Student: What is the starting design, and how does it sit on its target?

The target, an HSP20-like chaperone from leotiomyceta: MRGGFKHGGRGGPRGFGPFGFKEHGHKHKHHQRGDFVHPEVDVFDTPDDFLVHVSLPGAKKDGVEVKWDPKKFELNVSGTIERPGDKELLKTLALDERRVGTFDRKVRLGSVFQPVEINVDGITAEMENGVLSVRLPKVEADVVMVTRVDVQ

The starting minibinder, 81 residues long: EEEEGELSEEERERYRELERDFRQQLKLYLRRQDPKSKKEKKRVIDEFFKLYVKDLKEEGEYYDPEVLEKLHREALRRELQ

Backbone model:
């Protein structure tokens, strides 16, 4: 669902969805099963890789899926955040401000006019302290790449 | 669709995604182009905007031109201070 996602472009544009600020923040922290969590992301663009930090407090690492689409230059991070606790504890929930629910965050690291090449075999992901850290190693497109590929 | 000019939730989310993508793509572009002066930075941002809008059109995506222009103006304001 990235902004660069190819809609058919048919979205007639009645009025304006002015970025900035029809967005009323987090006003719908409902706990419906259909709720979508939009995890916040930092992207570090280093000479050797992209480091992507995704805020996923409460997500279990085996419940998070990480995919890279080289055609779209897009990292996809999806899964579900659940409230910890058994049924008895959850029945006592009195204040429910934490955002929980399904997430499907797409992060575009490039585009046709600024492409990036990622060494897919080197992609790693680690969850610590409620933050998913994804490392996407860049391919050294301008340097010796051919010689490295030939050897098995 | 006669609704008082109010966008659907789906359309609102689409525009929020546009803004996030625009800002992120611009940051990446500025880092790679590494402009050394405010004048060069303005030129790079203007160039980015043209490329970004062209890319949207080639993907078949339509957005309100006034929103796109606002993204452009805000980027210039933010980056050139």
């Amino acid at each position: 669902m990235r902004g660069g996602f190819k809609h058919g472009g048919r979205g007639g544009p009645r009025g304006f969805g002015p970025f900035g600020f029809k967005e009323h923040g987090h006003k719908h922290k409902h706990h419906q099963r259909g709720d979508f969590v939009h995890p916040e992301v930092d992207v570090f663009d280093t000479p050797d890789d992209f480091l992507v930090h995704v805020s996923l407090p409460g997500a279990k690492k085996d419940g998070v899926e990480v995919k890279w689409d080289p055609k779209k230059f897009e990292l996809n991070v999806s899964g579900t955040i659940e409230r910890p606790g058994d049924k008895e504890l959850l029945k006592t929930l009195a204040l429910d401000e934490r955002r929980v629910g399904t997430f499907d965050r797409k992060v575009r690291l490039g585009s046709v006019f600024q492409p990036v090449e990622i060494n897919v075999d080197g992609i790693t992901a680690e969850m610590e302290n409620g933050v998913l850290s994804v490392r996407l190693p860049k391919v050294e497109a301008d340097v010796v790449m051919v010689t490295r590929v030939d050897v098995q | 669709e006669e609704e008082e000019g109010e966008l659907s939730e789906e359309e609102r989310e689409r525009y929020r995604e546009l803004e996030r993508d625009f800002r992120q793509q611009l940051k990446l572009y500025l880092r790679r182009q590494d402009p050394k002066s405010k004048k060069e930075k303005k030129r790079v941002i203007d160039e980015f905007f043209k490329l970004y809008v062209k890319d949207l059109k080639e993907e078949g995506e339509y957005y309100d031109p006034e929103v796109l222009e606002k993204l452009h103006r805000e980027a210039l304001r933010r980056e050139l201070q």

Tutor: All structures and binding effects here are computed, not measured. On the binder's first helix, Asp21, Gln24 and Gln25 meet target Arg108, Leu28 lies against target Asp45 and Leu109, and Arg31 pairs with that aspartate. Binder Tyr29 joins Phe48, Leu51, Tyr52 and Asp55 from the second helix around target Phe113. Each round is compared with the reference, the best design so far.

Student: Does a variant with Gly5→Ala, Lys27→Gly and His72→Lys outperform the starting design?

Tutor: Yes, by a wide predicted margin, and it becomes the reference. None of these positions holds a steady target contact before or after. The binder shifts, however: its Gln25 gains a hydrogen bond to target Ser111, and its Leu28 reaches target Phe50. The benefit may be indirect, and no single edit can claim it.

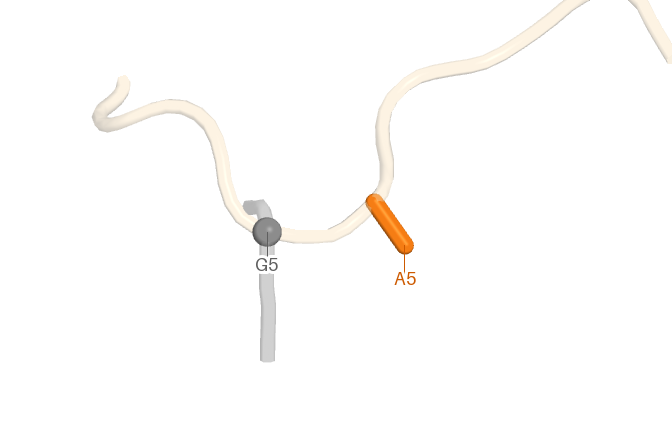
Gly5→Ala, with no target residue near enough to draw; close-ups show old side chains in gray, new ones in orange and target residues in blue. Throughout, dashed lines are the polar contacts of just the one model drawn; the description keeps to bonds found in a majority of the models.

Student: Assume Glu3→Leu, Glu19→Arg and Leu51→Gly are introduced. Is binding predicted to drop?

Tutor: Yes, steeply, and no reliable bound arrangement emerges. In the reference, binder Glu3 has no steady partner, Glu19 rests against target Phe19, and Leu51 against target Phe113. Removing the leucine's nonpolar surface is a plausible cause, but this round cannot separate the edits.

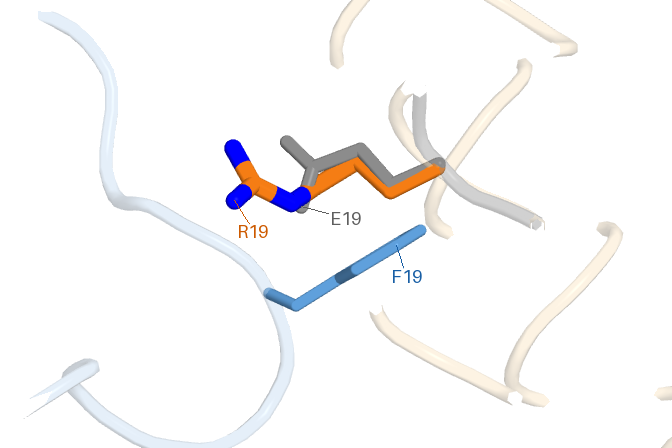
Glu19→Arg, overlaid on the earlier pose beside target Phe19.

Student: How does Leu51→Gly alone affect recognition of the target?

Tutor: Predicted recognition suffers badly, again without a dependable placement, so this edit is enough by itself. Glycine has no side chain to cover the ring of target Phe113, and its flexibility may also loosen the helix carrying the binder's other contacts with that ring.

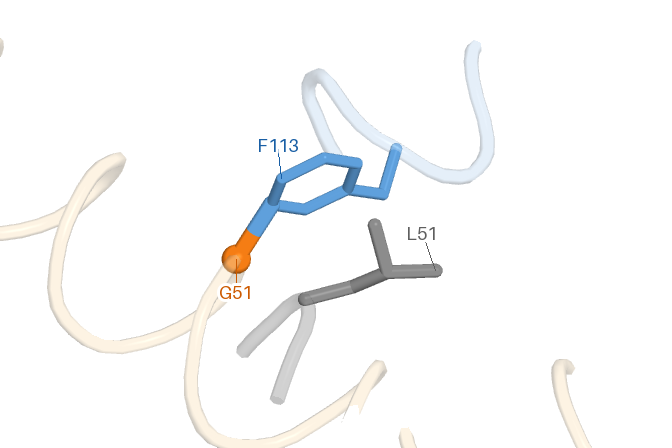
Leu51→Gly beside target Phe113.

Student: Would you classify Glu6→Gly, Leu7→Tyr and Glu59→Arg together as affinity-enhancing, affinity-reducing or neutral?

Tutor: Affinity-enhancing in the prediction, so all three carry forward. Binder position 6 stays free of the target, position 7 loses a faint touch on target Phe21, and Arg59 lands near target Arg108, another positive charge. As the binder shifts, its Glu19 also leaves target Phe19. These contacts don't explain the gain.

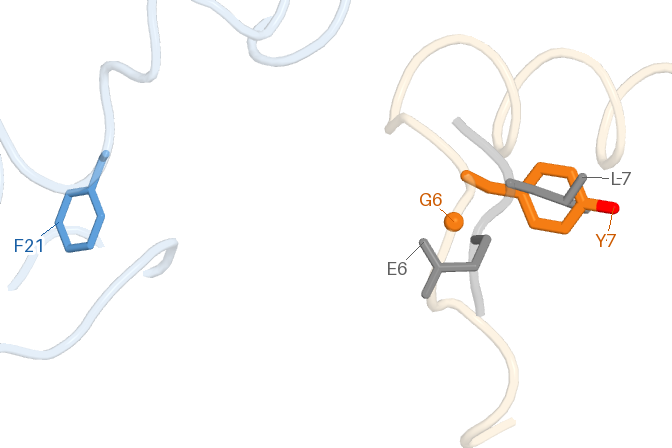
Leu7→Tyr and Glu6→Gly, with target Phe21.

Student: Does Leu28→His outperform the reference?

Tutor: No, it is predicted to do far worse, with no trustworthy position on the target. Binder Leu28 nestles against target Asp45, Phe50 and Leu109. That patch is largely nonpolar, and histidine's flat, polar ring probably fits it poorly and is costly to take out of water.

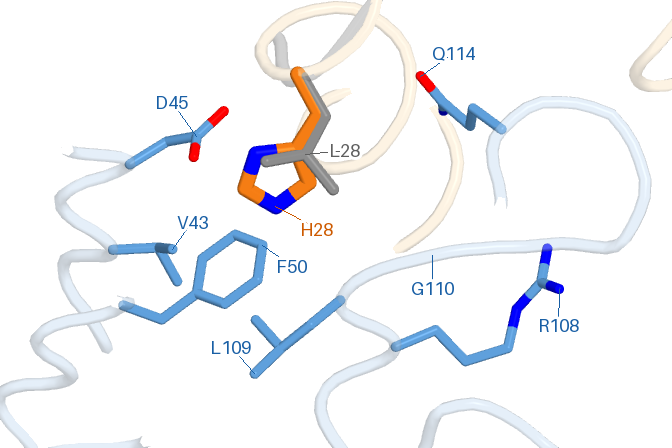
Leu28→His on the earlier pose, among target residues including Asp45, Phe50 and Leu109.

Student: Suppose we have Glu13→Gly, Gln25→Ile and Arg31→His. Should binding drop?

Tutor: Yes, a large drop is predicted. Binder Gln25 hydrogen-bonds to the backbone of target Arg108 and Gly110, and to Ser111 and Gln114. Isoleucine's side chain cannot make such bonds and simply leans on target Arg108 and Phe113. Gly13 gives up the glutamate's hydrogen bond and packing with target His38, while His31 keeps the arginine's contacts with target Asp45. I suspect the lost glutamine network most, though it isn't isolated.

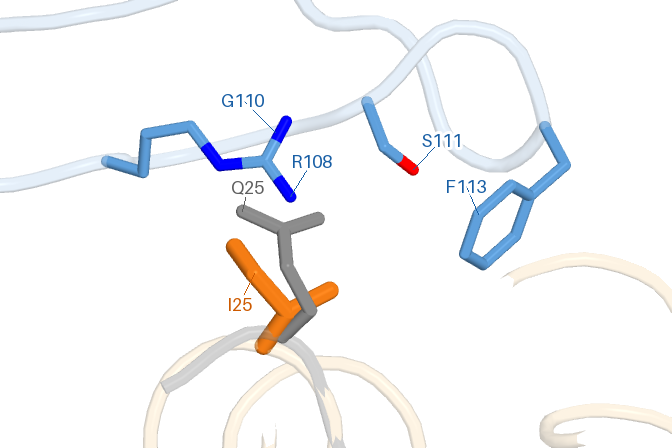
Gln25→Ile with target Arg108, Gly110, Ser111 and Phe113.

Student: Help me understand what Glu9→Pro, Glu61→Val and Glu66→Tyr do to recognition.

Tutor: It looks essentially the same in the prediction, and the reference stays. The binder moves somewhat, but neither the glutamates nor their replacements keep hold of the target, so there seems little to gain or lose.

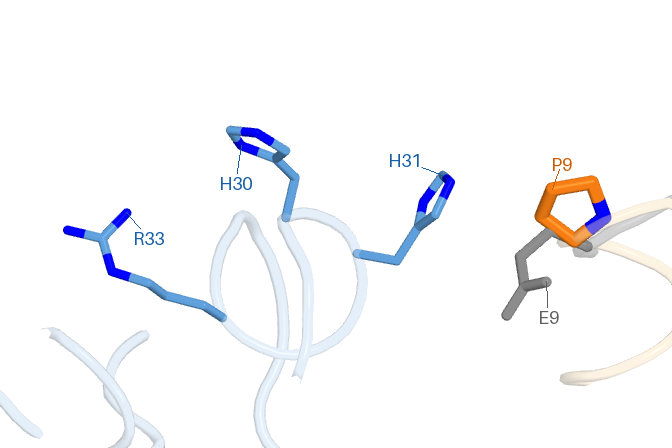
Glu9→Pro with target His30, His31 and Arg33.

Student: Which class fits Glu10→Ile, Glu13→Ala and Asp55→Ile?

Tutor: Strongly affinity-reducing, as modelled, leaving no credible complex. Binder Glu10 has no steady contact to lose, but Glu13 bonds to target His38, and Asp55 both forms a salt bridge with target Arg108 and touches Phe113. Nonpolar replacements can supply neither the hydrogen bond nor the negative charge, and either loss could matter.

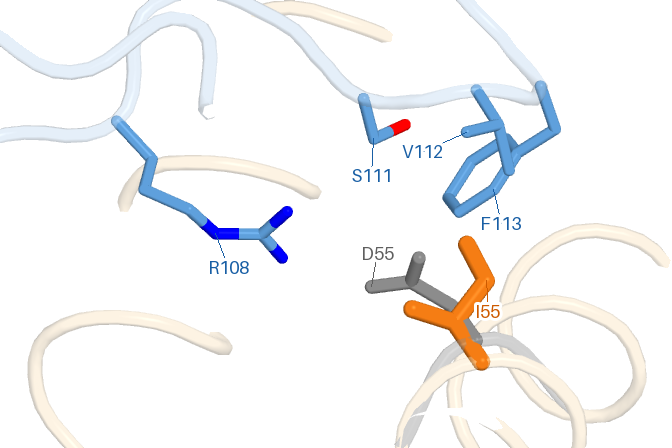
Asp55→Ile on the earlier pose, with target Arg108, Ser111, Val112 and Phe113.

Student: Does the combination of Arg20→Gln, Gln24→Arg and Arg59→Tyr beat the reference?

Tutor: No, its predicted binding falls far short, despite new contacts. Binder Gln20 replaces a like-charge encounter with target Arg105 by a hydrogen bond. Position 24 moves from target Val107 to Leu109, bonding to its backbone. Tyr59 lies against target Lys72 and Arg108 and bonds to Glu74.

But the binder shifts: its Gln25 loses packing and a backbone hydrogen bond with target Arg108, and its Leu28 leaves target Asp45. The new contacts may not repay that disturbance at the centre.

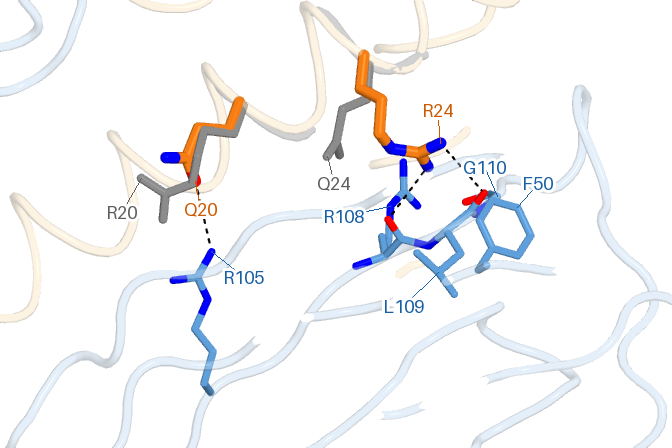
Gln24→Arg and Arg20→Gln, with target residues including Arg105, Arg108 and Leu109.

Student: With Tyr29→His, Arg32→Trp and Arg59→Leu, is binding expected to fall?

Tutor: Yes, sharply, and the binder finds no convincing placement. Its Tyr29 normally covers target Phe113 and Gln114, and histidine offers a smaller, more polar ring. Tryptophan cannot reproduce the salt bridge from binder Arg32 to target Asp45. Removing positive charges near target Lys138 and Arg108 does not rescue the combination.

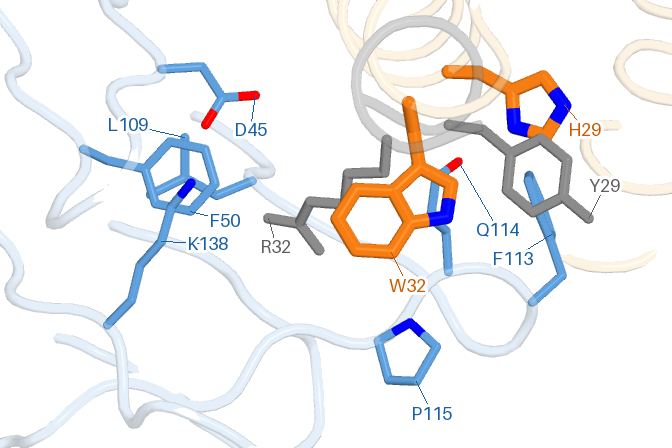
Arg32→Trp and Tyr29→His, with target residues including Asp45, Phe113, Gln114 and Lys138.

Student: What happens to recognition with Glu10→Thr, Arg20→Lys and Arg59→Phe?

Tutor: It is predicted to suffer greatly. Binder position 10 still has no steady partner, Lys20 keeps a positive charge near target Arg105, and Phe59 lacks lasting contact where arginine approached target Arg108. The pose shifts, but the contacts offer no clear reason for so large a loss.

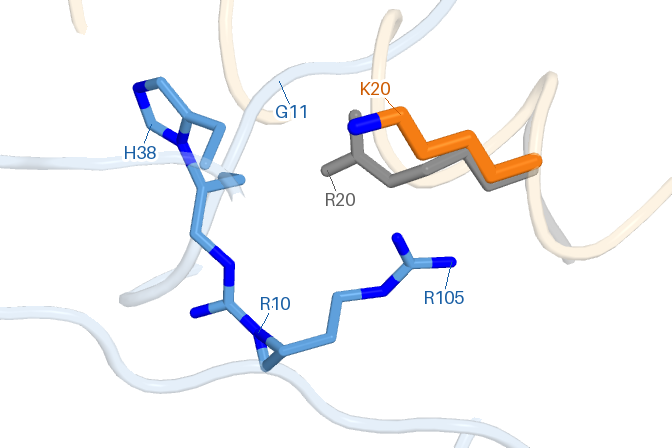
Arg20→Lys with target Arg10, Gly11, His38 and Arg105.

Student: Is Ser8→Pro enhancing, reducing or neutral for affinity?

Tutor: Neutral, by prediction, so it is not kept. Neither residue at this binder loop position engages the target steadily. The accompanying shift breaks the salt bridge between binder Arg32 and target Asp45, suggesting that this pair is dispensable here.

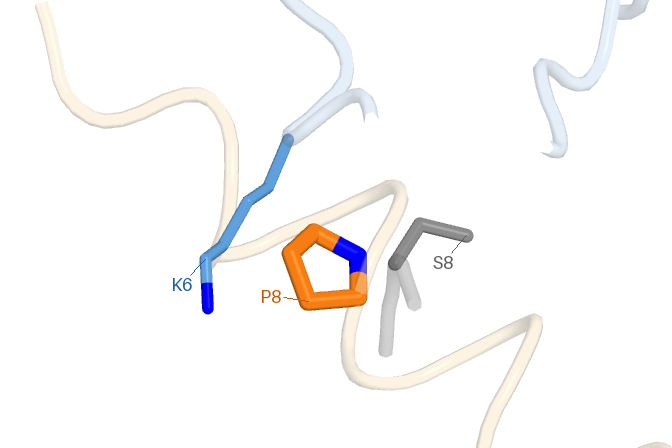
Ser8→Pro with target Lys6.

Student: Do Gln24→His, Arg31→Gln and Arg59→Tyr outperform the reference?

Tutor: No, they underperform heavily in the prediction. Binder His24 lies on target Leu109 instead of Val107. Gln31 only grazes target Asp45, where the longer arginine packed and bonded to the backbone, and Tyr59 has no steady partner this time. A weaker hold on that aspartate could contribute. Every variant replacing binder Arg59 so far also fares poorly, though always with other edits present.

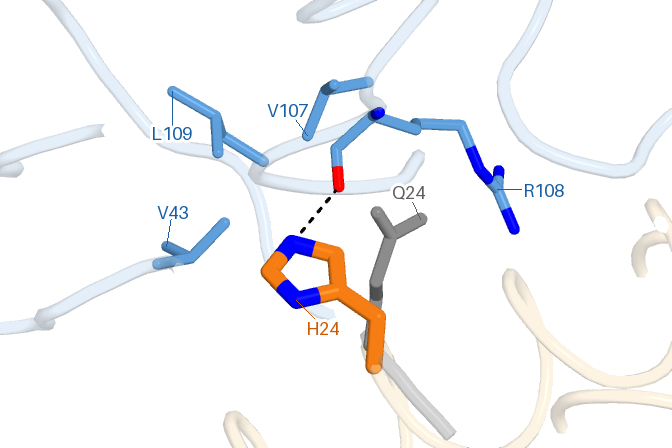
Gln24→His with target Val43, Val107, Arg108 and Leu109.

Student: Assume Glu9→Asp, Glu10→Ala and Tyr52→Ile. Would binding weaken?

Tutor: Yes, it is predicted to weaken greatly, with no reliable docking. Neither binder glutamate holds the target, whereas Tyr52 lies against target Phe113. That makes the tyrosine the likeliest cause: isoleucine is nonpolar too, but lacks the reach and broad face of an aromatic ring.

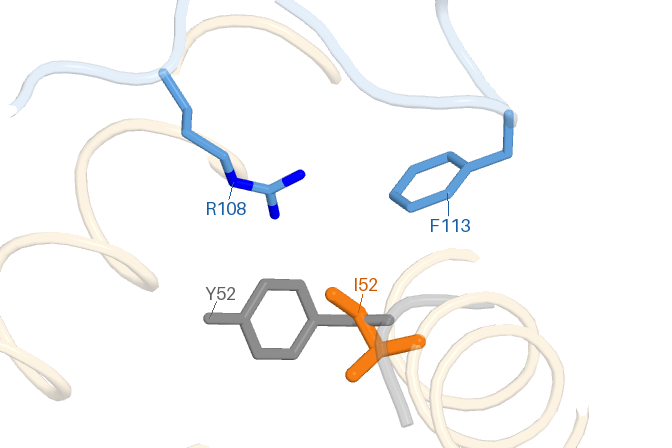
Tyr52→Ile on the earlier pose, with target Arg108 and Phe113.

Student: And how does Gln24→Thr affect recognition?

Tutor: Predicted recognition improves, and this becomes the reference. Binder Gln24 packs against target Val107, while the shorter threonine only brushes Val107 and Arg108. The binder shifts, and its Asp21 now packs against target Arg108. Perhaps a small side chain lets the helix settle better. That would fit the poor results with bulkier arginine and histidine here, though both came with other edits.

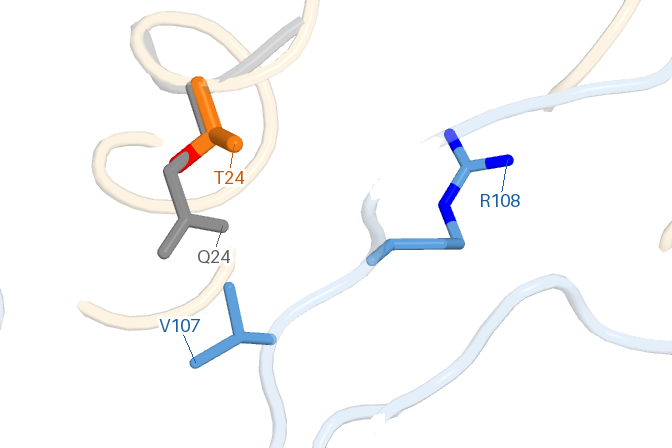
Gln24→Thr with target Val107 and Arg108.

Student: How would you classify Glu11→Lys?

Tutor: Neutral for predicted affinity, leaving the reference in place. Binder Glu11 rests on target Phe5, while lysine makes no steady contact and the pose is different. That contact with the target's N-terminal stretch appears to contribute little.

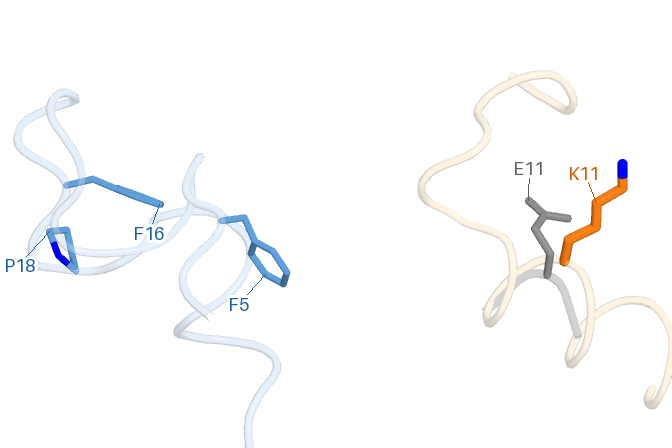
Glu11→Lys with target Phe5, Phe16 and Pro18.

Student: Does Pro65→Thr outperform the reference?

Tutor: No, they are predicted to perform alike, so proline stays. The pose shifts, but this position on the binder's third helix has no steady target partner with either residue.

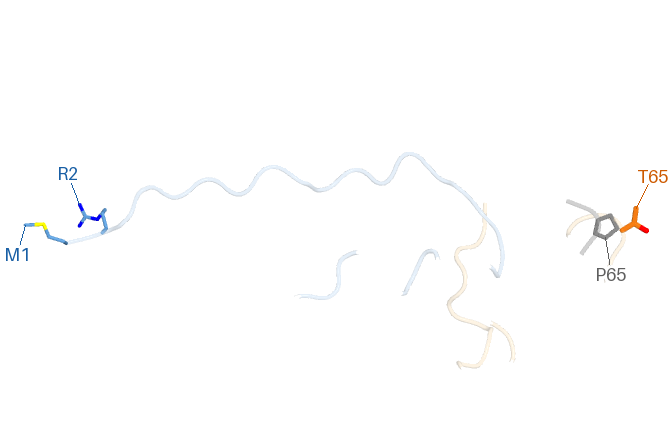
Pro65→Thr with target Met1 and Arg2.

Student: Which design comes out best overall?

Tutor: The one carrying Gly5→Ala, Glu6→Gly, Leu7→Tyr, Gln24→Thr, Lys27→Gly, Glu59→Arg and His72→Lys. It is predicted to bind far better than the start, and its modelled interface is confident.

Its sequence: EEEEAGYSEEERERYRELERDFRTQLGLYLRRQDPKSKKEKKRVIDEFFKLYVKDLKERGEYYDPEVLEKLKREALRRELQ

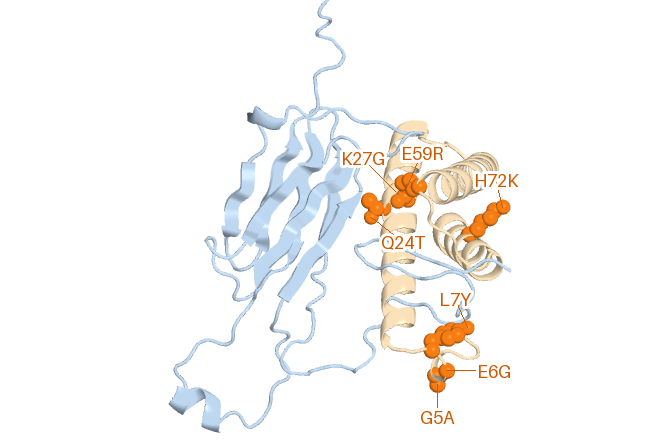
The final complex, with the target pale blue, the binder pale orange and side chains that differ from the start as orange spheres.

Student: So what does this target want from a binder?

Tutor: The predictions favor a nonpolar and aromatic cradle for target Phe113, built from binder Tyr29, Phe48, Leu51 and Tyr52, and a leucine at binder position 28 against target Phe50 and Leu109. The two leucines have the clearest support, since Leu51→Gly and Leu28→His each do great damage alone.

Around that core, they favor polar partners: binder Gln25 bonding along the target stretch from Arg108 to Gln114, acidic Asp21 and Asp55 beside target Arg108, Arg31 reaching target Asp45, and Glu13 meeting target His38. That support comes from contacts and combined edits, so it is less certain. Binder position 24 does best with compact threonine, and Arg59 seems worth keeping despite the neighbouring positive charge.

They argue against stripping side chains from the cradle, putting a polar ring in place of Leu28, swapping bonded polar residues for nonpolar ones, and adding peripheral contacts at the expense of those made by Gln25 and Leu28.